The target is gp18, a baseplate plug protein of cyanophage Pam3, or possibly one domain of it. The site is a stretch of β-strand near its N-terminus, together with the adjoining loops. The binder is a 70-residue minibinder.

Target sequence: MGIVIIPLLESAEYTMRIELDLILCDIRVYWNEFSEAVKSSYDTDGFWAMDLSNDIFSIEGIKLVGGTDLMWPYSHAFGGFIFYDMTGNNEDAQFEGIGERWQLSYIPIADIQSVRQELGLETI

Starting binder: NKVEIIKPYVILPDENGKEVEHPLIIVVTEYDDGTIDIDLTIPLKDGSTIEFEVKGLSKRDAKKLLKKYQ

Here is the predicted structure of the unmutated complex.
């Protein structure tokens, strides 16, 4: 099983059911808009996040950010997620362009350790 | 309630980066209060599916979402 490109919708909230490494997963994807009081402090109007659940574990509030494996802070026997700005500018994602400019990839459990090493992450 | 079924195609890269055309099954449900639910299904070659559920859209937001598949 190779890298899986996760299709994302340009919609404020939805759920997706997808099989990753033969594990049926439910993913809730959502956009959190910043309050007007703090928007001037950020380069975007909000941020994308997801909740991931399956028969083995559940994680809520995974922010879609670049430069890391999104699963690395968690101690589950599972693959990883890489979120990437396809322009190469490494900017935070806007609402518009999700799933096109900003893509989410699942890295299979068999491959994730080498990816973490390339990213300079430690496995604990 | 009114139900519409649309069967466009979507192009997704495979594990080697090759772009592959997939059928997309879209079920649009409009309720009497004017809200719209959209269910999208992508059948994959290995027999599995990716299933999306988008609930409670306005007509405007539903139209914007569907325009990407026309």
């Amino acid at each position: 099983m190779g890298i899986v490109i996760i299709p994302l919708l340009e919609s404020a909230e939805y759920t997706m059911r997808i099989e990753l490494d033969l594990i049926l997963c439910d993913i809730r994807v959502y956009w959190n808009e910043f309050s007007e009081a703090v928007k001037s402090s950020y380069d975007t109007d909000g941020f994308w996040a997801m909740d991931l659940s399956n028969d083995i574990f559940s994680i809520e509030g995974i922010k879609l950010v670049g430069g890391t494996d999104l699963m690395w802070p968690y101690s589950h026997a599972f693959g990883g997620f890489i979120f990437y700005d396809m322009t190469g500018n490494n900017e935070d994602a806007q609402f518009e362009g999700i799933g096109e400019r900003w893509q989410l990839s699942y890295i299979p459990i068999a491959d994730i350790q080498s990816v973490r090493q390339e990213l300079g992450l430690e496995t604990i | 309630n009114k139900v519409e079924i649309i069967k466009p195609y979507v192009i997704l890269p495979d594990e080697n980066g090759k772009e592959v055309e997939h059928p997309l099954i879209i079920v649009v449900t409009e309720y009497d209060d004017g809200t719209i639910d959209i269910d999208l299904t992508i059948p994959l070659k290995d027999g599995s599916t990716i299933e999306f559920e988008v609930k409670g859209l306005s007509k405007r937001d539903a139209k914007k979402l569907l325009k990407k598949y026309q």

Every structure and outcome here is computed, and none has experimental support. At the start, the binder's fourth strand pairs with the target's strand, binder E51 and E53 making backbone hydrogen bonds to target R17 and T15. Binder L12, I42, I50, F52 and V54 lie against a largely hydrophobic surface formed by target P7, L9, Y14, M16 and I18. Nearby, binder P13 and E15 reach target I5 and G2, and binder K68 forms a salt bridge with target E10.

Each round mutates the best design so far, and its mutations are kept only if the prediction improves.

## Round 1: position 40

What does L40→F do to the interaction with the target? It is predicted to loosen it. Binder L40, in the third strand, only grazes target L9, whereas phenylalanine rests against it. Added contact is evidently not enough, perhaps because the rigid ring fits poorly among its neighbours.

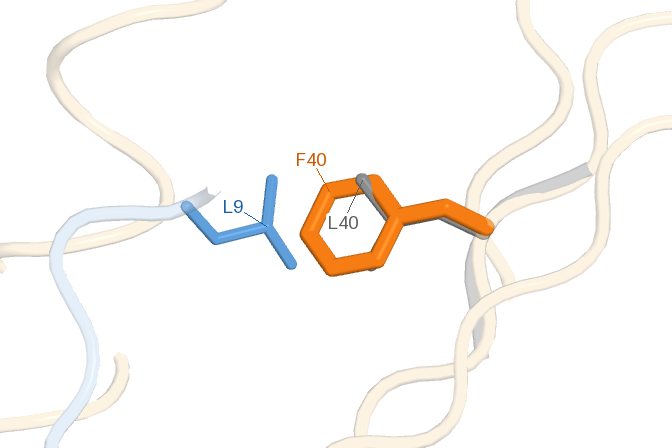
L40→F beside target L9, with the old side chain gray, the new one orange and target residues blue. The close-ups each come from a single predicted structure, whose polar contacts are dashed; the text counts only contacts that most of the models share.

## Round 2: positions 42, 51 and 65

Is the binder weaker or stronger with I42→K + E51→Q + L65→Q? Much weaker, by prediction, and it can no longer be placed reliably on the target. Beforehand, binder I42 touches target P7, E51 pairs with target R17, and the helix residue L65 brushes target L9. Putting polar groups in place of two hydrophobic side chains is a plausible cause, though no mutation is tested alone.

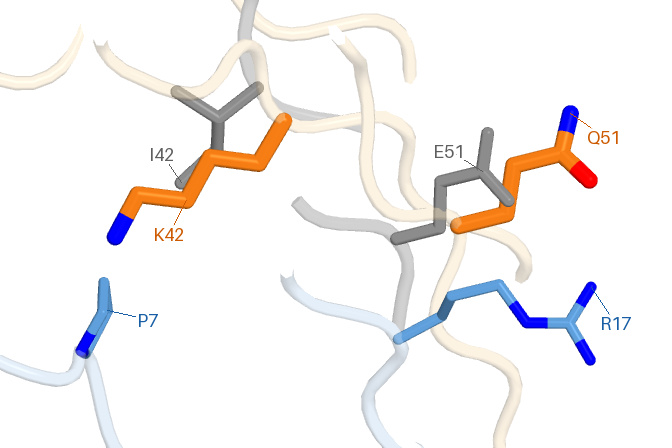
E51→Q and I42→K, laid onto the earlier design's pose, with target P7 and R17.

## Round 3: position 52

Where does F52→Y belong: stronger binder, weaker binder or no change? The prediction says stronger binder. Binder F52, in the fourth strand, sits against target P7, L9, Y14 and M16. Tyrosine keeps all of these and adds a hydrogen bond to the backbone of P7, although binder I50 loses touch with target M16. The likely advantage is a polar anchor gained with almost no change in ring shape. Y52 is carried forward.

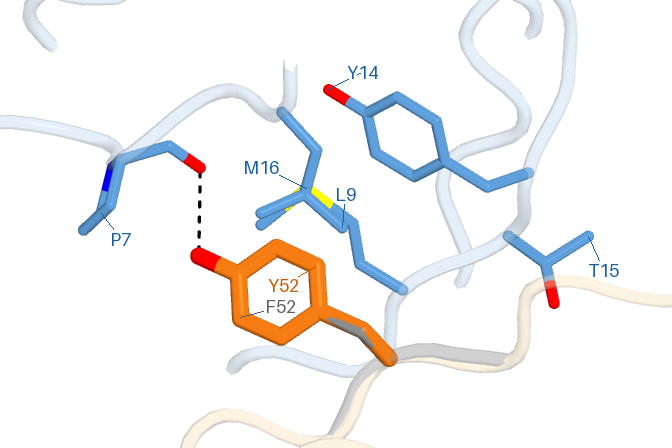
F52→Y among target P7, L9, Y14, T15 and M16.

## Round 4: positions 22, 51 and 52

Would H22→F + E51→N + Y52→E hurt the binder's grip? Yes, predicted binding weakens severely, and no trustworthy bound arrangement emerges. Binder H22 has no lasting target contact to lose, and E51 pairs through its backbone. Suspicion therefore falls on Y52→E, which puts a charge where a ring covered hydrophobic target residues, but the other mutations may contribute.

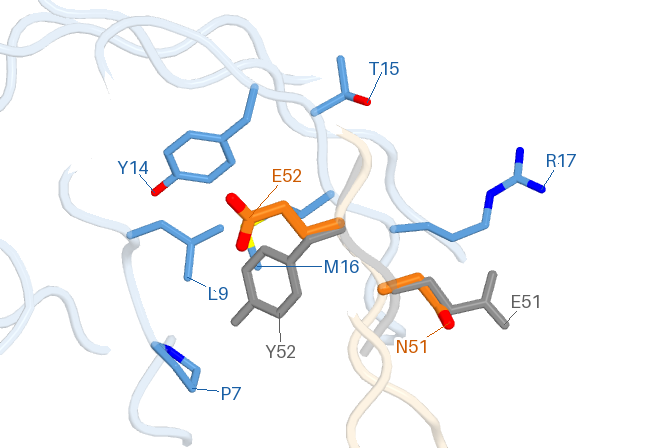
Y52→E and E51→N, laid onto the earlier design's pose, with target P7, L9 and Y14 through R17.

## Round 5: positions 12, 40 and 57

How does L12→F + L40→M + L57→Y affect binding? It impairs it in the model. Binder F12 still meets target P7 and M40 still meets target L9, as the leucines do in the best design so far. Binder Y57 turns a glancing contact with target S11 into a closer one with a hydrogen bond. These contacts do not explain the decline.

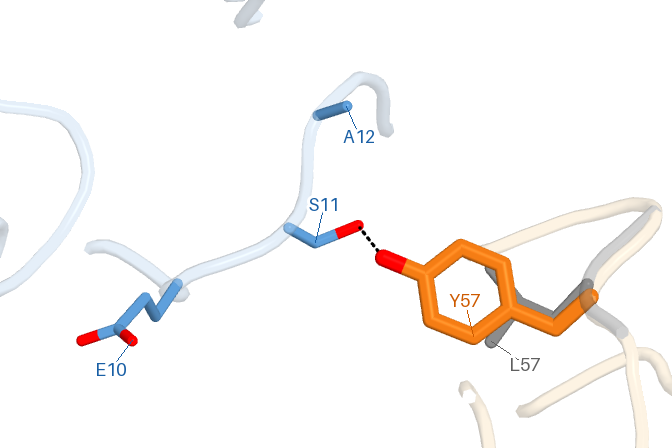
L57→Y near target E10, S11 and A12.

## Round 6: position 19

What does E19→K do to the interaction? Nothing notable; the predicted interaction holds. This binder residue lies in the second strand and makes no lasting target contact with either charge, which may be why the reversal is tolerated. It is not kept.

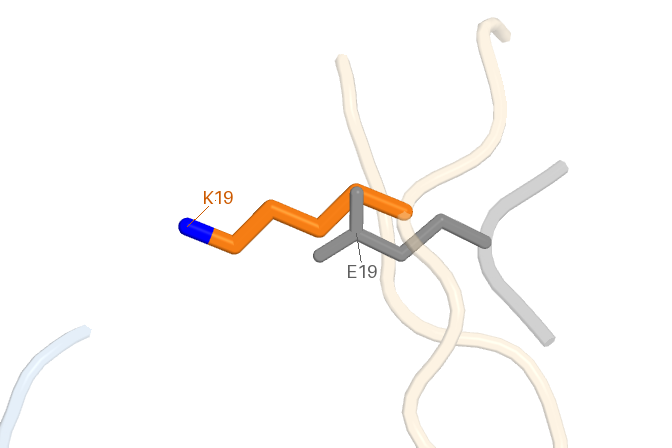
E19→K, with no target residue close enough to draw.

## Round 7: position 20

Does V20→I make the binder weaker or stronger? Neither, as computed. Isoleucine adds one carbon to a β-branched side chain in the binder's second strand, and neither version engages the target. The design stays as it is.

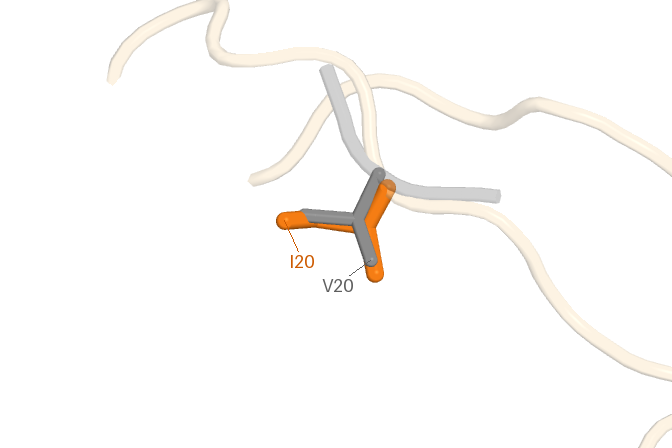
V20→I, with no target residue within drawing range.

## Round 8: positions 1, 19 and 20

Is N1→P + E19→K + V20→I a stronger binder, a weaker one or no change? It is a stronger predicted binder. None of these binder positions holds a contact with the target before or after, so the contacts offer no explanation. Since E19→K and V20→I are each neutral alone, the gain may come from the N-terminal proline or from the combination. All three are carried forward.

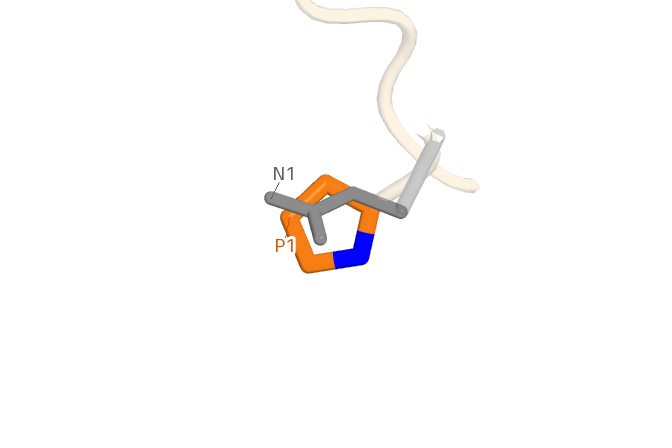
N1→P, with no target residue near enough to show.

## Round 9: positions 5, 8 and 9

Would I5→E + P8→I + Y9→K hurt the grip on the target? No, it is expected to improve it. These residues of the binder's first strand stay clear of the interface, and elsewhere binder K68 loses a salt bridge it has been making with target E100. The contacts do not account for the gain. Replacing proline might regularize the strand, since isoleucine restores a backbone NH, but that is conjecture. All three join the best design so far.

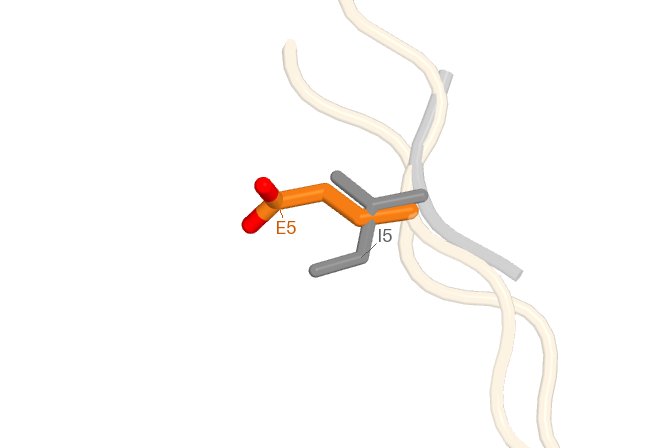
I5→E on the binder, with no target residue close enough to draw.

## Round 10: positions 14, 50 and 52

What becomes of binding with D14→N + I50→L + Y52→F? The model has it badly impaired. Binder F52 keeps the ring contacts but cannot hydrogen-bond to the backbone of target P7. Binder L50 retains target P7 and I18 and adds M16, while N14 loses the aspartate's faint contact with target I5. Losing the hydroxyl fits the lesson of round 3, though it need not explain the whole drop.

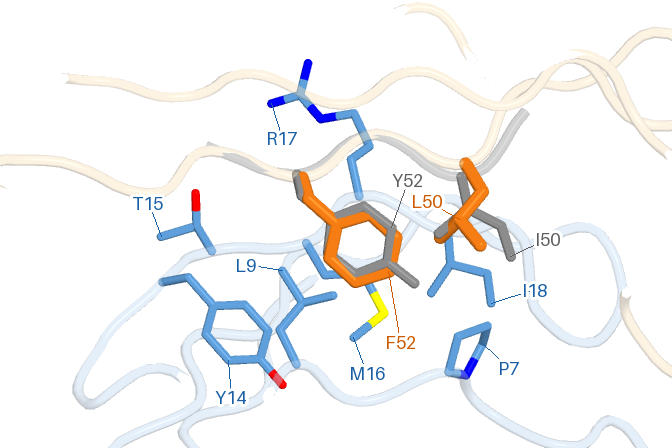
Y52→F and I50→L with target P7, L9 and Y14 through I18.

## Round 11: positions 12, 49 and 52

What does L12→V + T49→Y + Y52→I do to the interaction? It loosens the modelled interaction greatly. Binder I52 loses both target L9 and the hydrogen bond to P7, the shorter V12 no longer reaches P7, and Y49 merely skims target R17. Binder L40 and I42 gain contacts with target L9 and P7, but binder P13 leaves target I5 and K68 leaves target E10. The smaller side chains at 12 and 52 may let the interface shift.

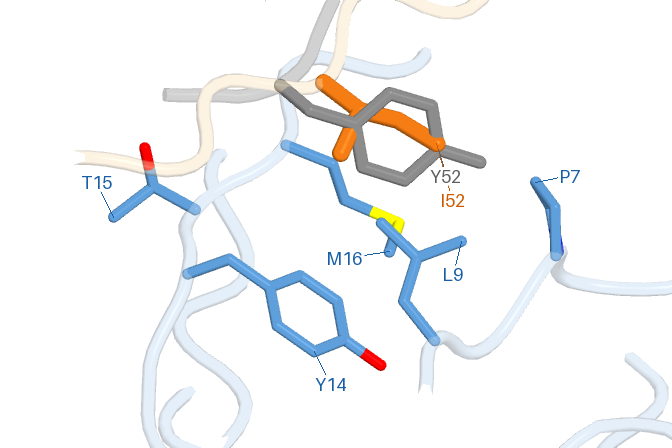
Y52→I with target P7, L9, Y14, T15 and M16.

## Round 12: positions 14, 48 and 53

Weaker or stronger with D14→N + S48→Y + E53→K? Weaker, the prediction says. Binder N14 still grazes target I5, and K53 keeps the backbone bond to target T15. Binder Y48 leans on target E19, which serine scarcely reaches, and binder K68 regains target E100. Nothing in these contacts explains the setback.

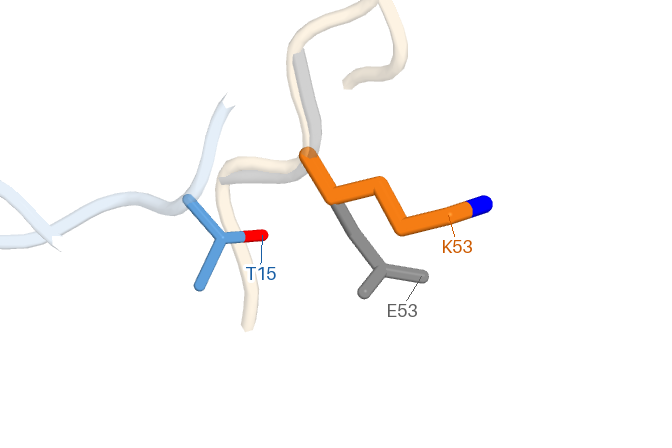
E53→K opposite target T15.

## Round 13: position 52

Does Y52→W give a stronger binder, a weaker binder or no change? It gives a far weaker one, as modelled. Tryptophan touches the same target residues, P7, L9, Y14 and M16, and also hydrogen-bonds to the P7 backbone. However, binder K68 trades target E10 for E100, and binder D46 comes close to the like-charged target E19. The larger ring probably displaces the binder, which suggests that the hydrogen bond helps only on a ring of suitable size.

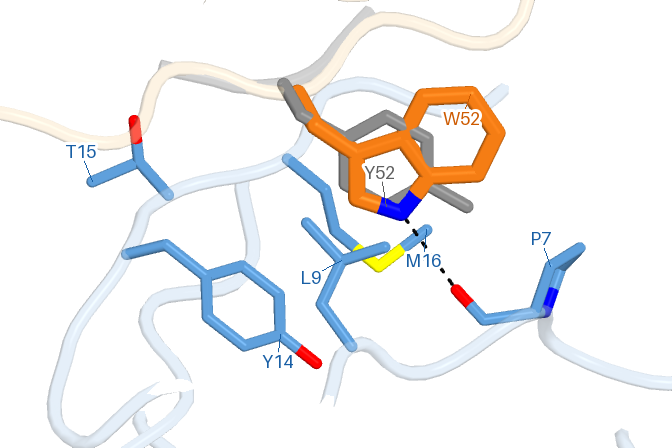
Y52→W against target P7, L9, Y14, T15 and M16.

## Round 14: position 53

Would E53→M hurt the grip? No, predicted binding holds steady. Binder residue 53 bonds to target T15 through its backbone, which methionine does as well as glutamate. The side chain seems to matter little in this exchange, and E53 stays.

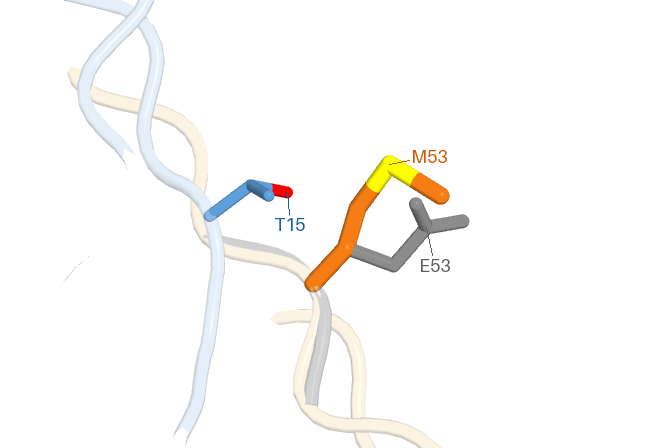
E53→M across from target T15.

## Round 15: positions 12, 14 and 50

What is the effect of L12→M + D14→E + I50→V on binding? It is predicted to impair it heavily. Binder M12 and V50 both lose target P7, with V50 lying against target M16 and I18 instead. Binder E14 and P13 fall away from target I5. New contacts from binder L40 to target L9, and from I42 and L44 to P7, do not compensate. As in round 11, the first strand seems to slip from its place.

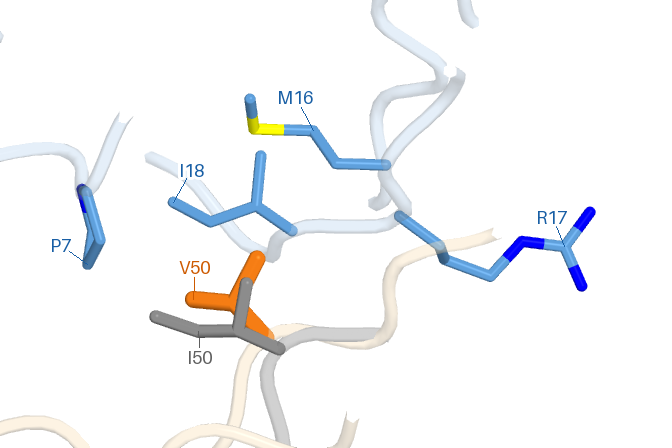
I50→V with target P7, M16, R17 and I18.

## Round 16: position 68

What does K68→P do to the interaction? It loosens it, according to the model. Binder K68, at the end of the helix, lies along target E10 and pairs with its negative charge, whereas proline makes no lasting contact. The lost salt bridge is the likely cost, and proline may also disturb the helix.

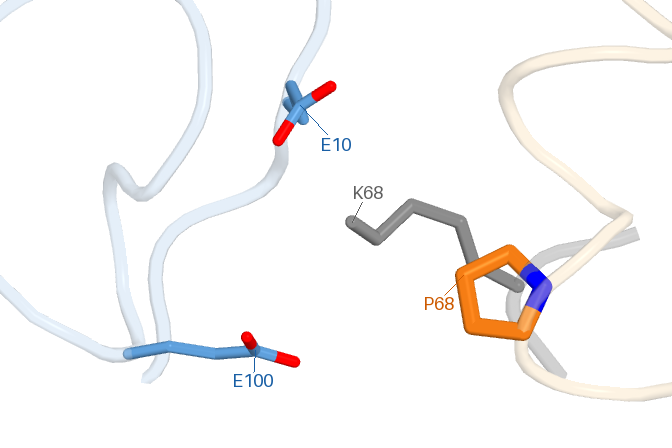
K68→P with target E10 and E100.

## Round 17: positions 50, 52 and 54

Is the binder weaker or stronger with I50→W + Y52→R + V54→M? It is predicted to be far weaker, with no dependable placement on the target. These neighbours on one face of the binder's fourth strand normally cover target P7, L9, Y14, M16 and I18. Added bulk on both sides of a new charge probably cannot fit that surface, though the effects cannot be separated.

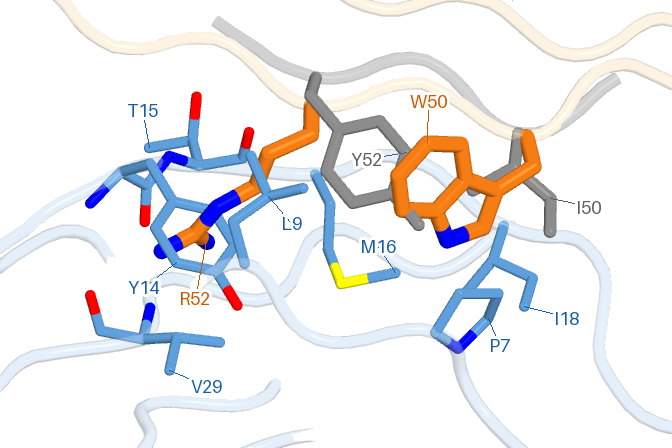
Y52→R and I50→W, laid onto the earlier design's pose, with target residues including P7, L9, Y14, M16 and I18.

## Round 18: positions 14, 51 and 69

Does D14→F + E51→Q + Y69→N count as a stronger binder, a weaker binder or no change? The computed answer is a weaker binder. Binder F14 gains contacts with target V4, P7 and I18 and a backbone bond to target I5, while binder N16 bonds to the backbone of target I3. Binder Q51 still pairs with target R17, and N69, like the tyrosine, only brushes target L9. Binder D46 approaches target E19, so repulsion may contribute, but the contacts leave the result largely unexplained.

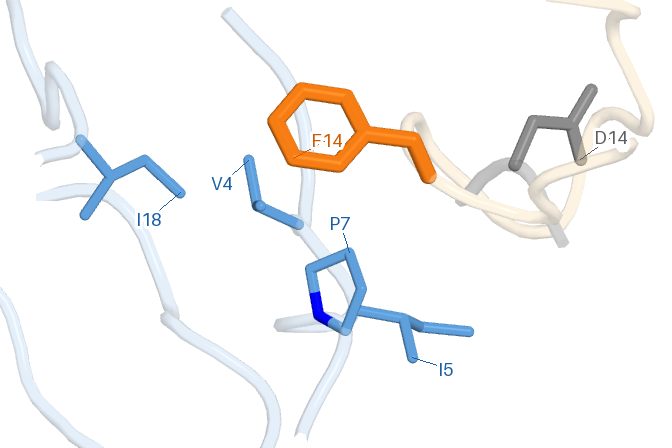
D14→F with target V4, I5, P7 and I18.

## What this target wants

The best design overall comes from round 9 and carries N1→P + I5→E + P8→I + Y9→K + E19→K + V20→I + F52→Y. Its interface is modelled with confidence, and it is predicted to bind far better than the starting design.

Final binder: PKVEEIKIKVILPDENGKKIEHPLIIVVTEYDDGTIDIDLTIPLKDGSTIEYEVKGLSKRDAKKLLKKYQ

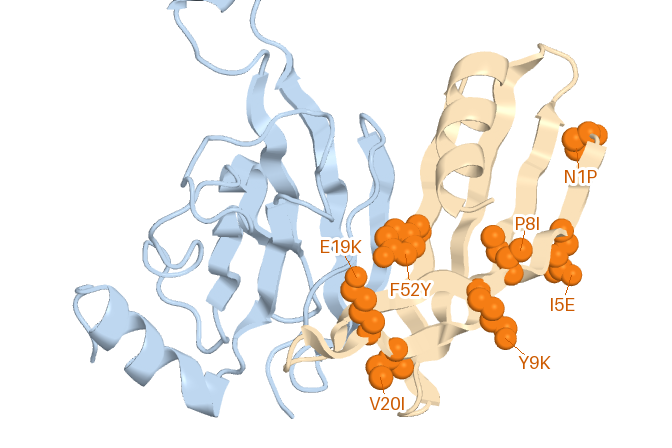
The final complex, with the target pale blue, the binder pale orange and the side chains that differ from the start as orange spheres.

The predictions favor a binder strand that pairs with target T15 and R17 through the backbone at positions 53 and 51. At its centre they favor tyrosine at 52, covering target P7, L9, Y14 and M16 while hydrogen-bonding to the P7 backbone. Phenylalanine there lacks the bond, and tryptophan appears too large.

Around that ring, they favor moderately sized hydrophobic residues on the binder: I50 against target P7 and I18, V54 against target Y14, and L12 against target P7. The evidence for these is looser, since they change only alongside other mutations. Binder P13 and E15 rest on target I5 and I3, and lysine at 68 supplies a positive partner for target E10.

The predictions discourage charges on the hydrophobic face, proline at 68, phenylalanine at 40, and bulk added merely to increase contact. Positions away from the target can improve the prediction too, but at the interface the preference is for paired strands, a well-fitted tyrosine and compact hydrophobic neighbours.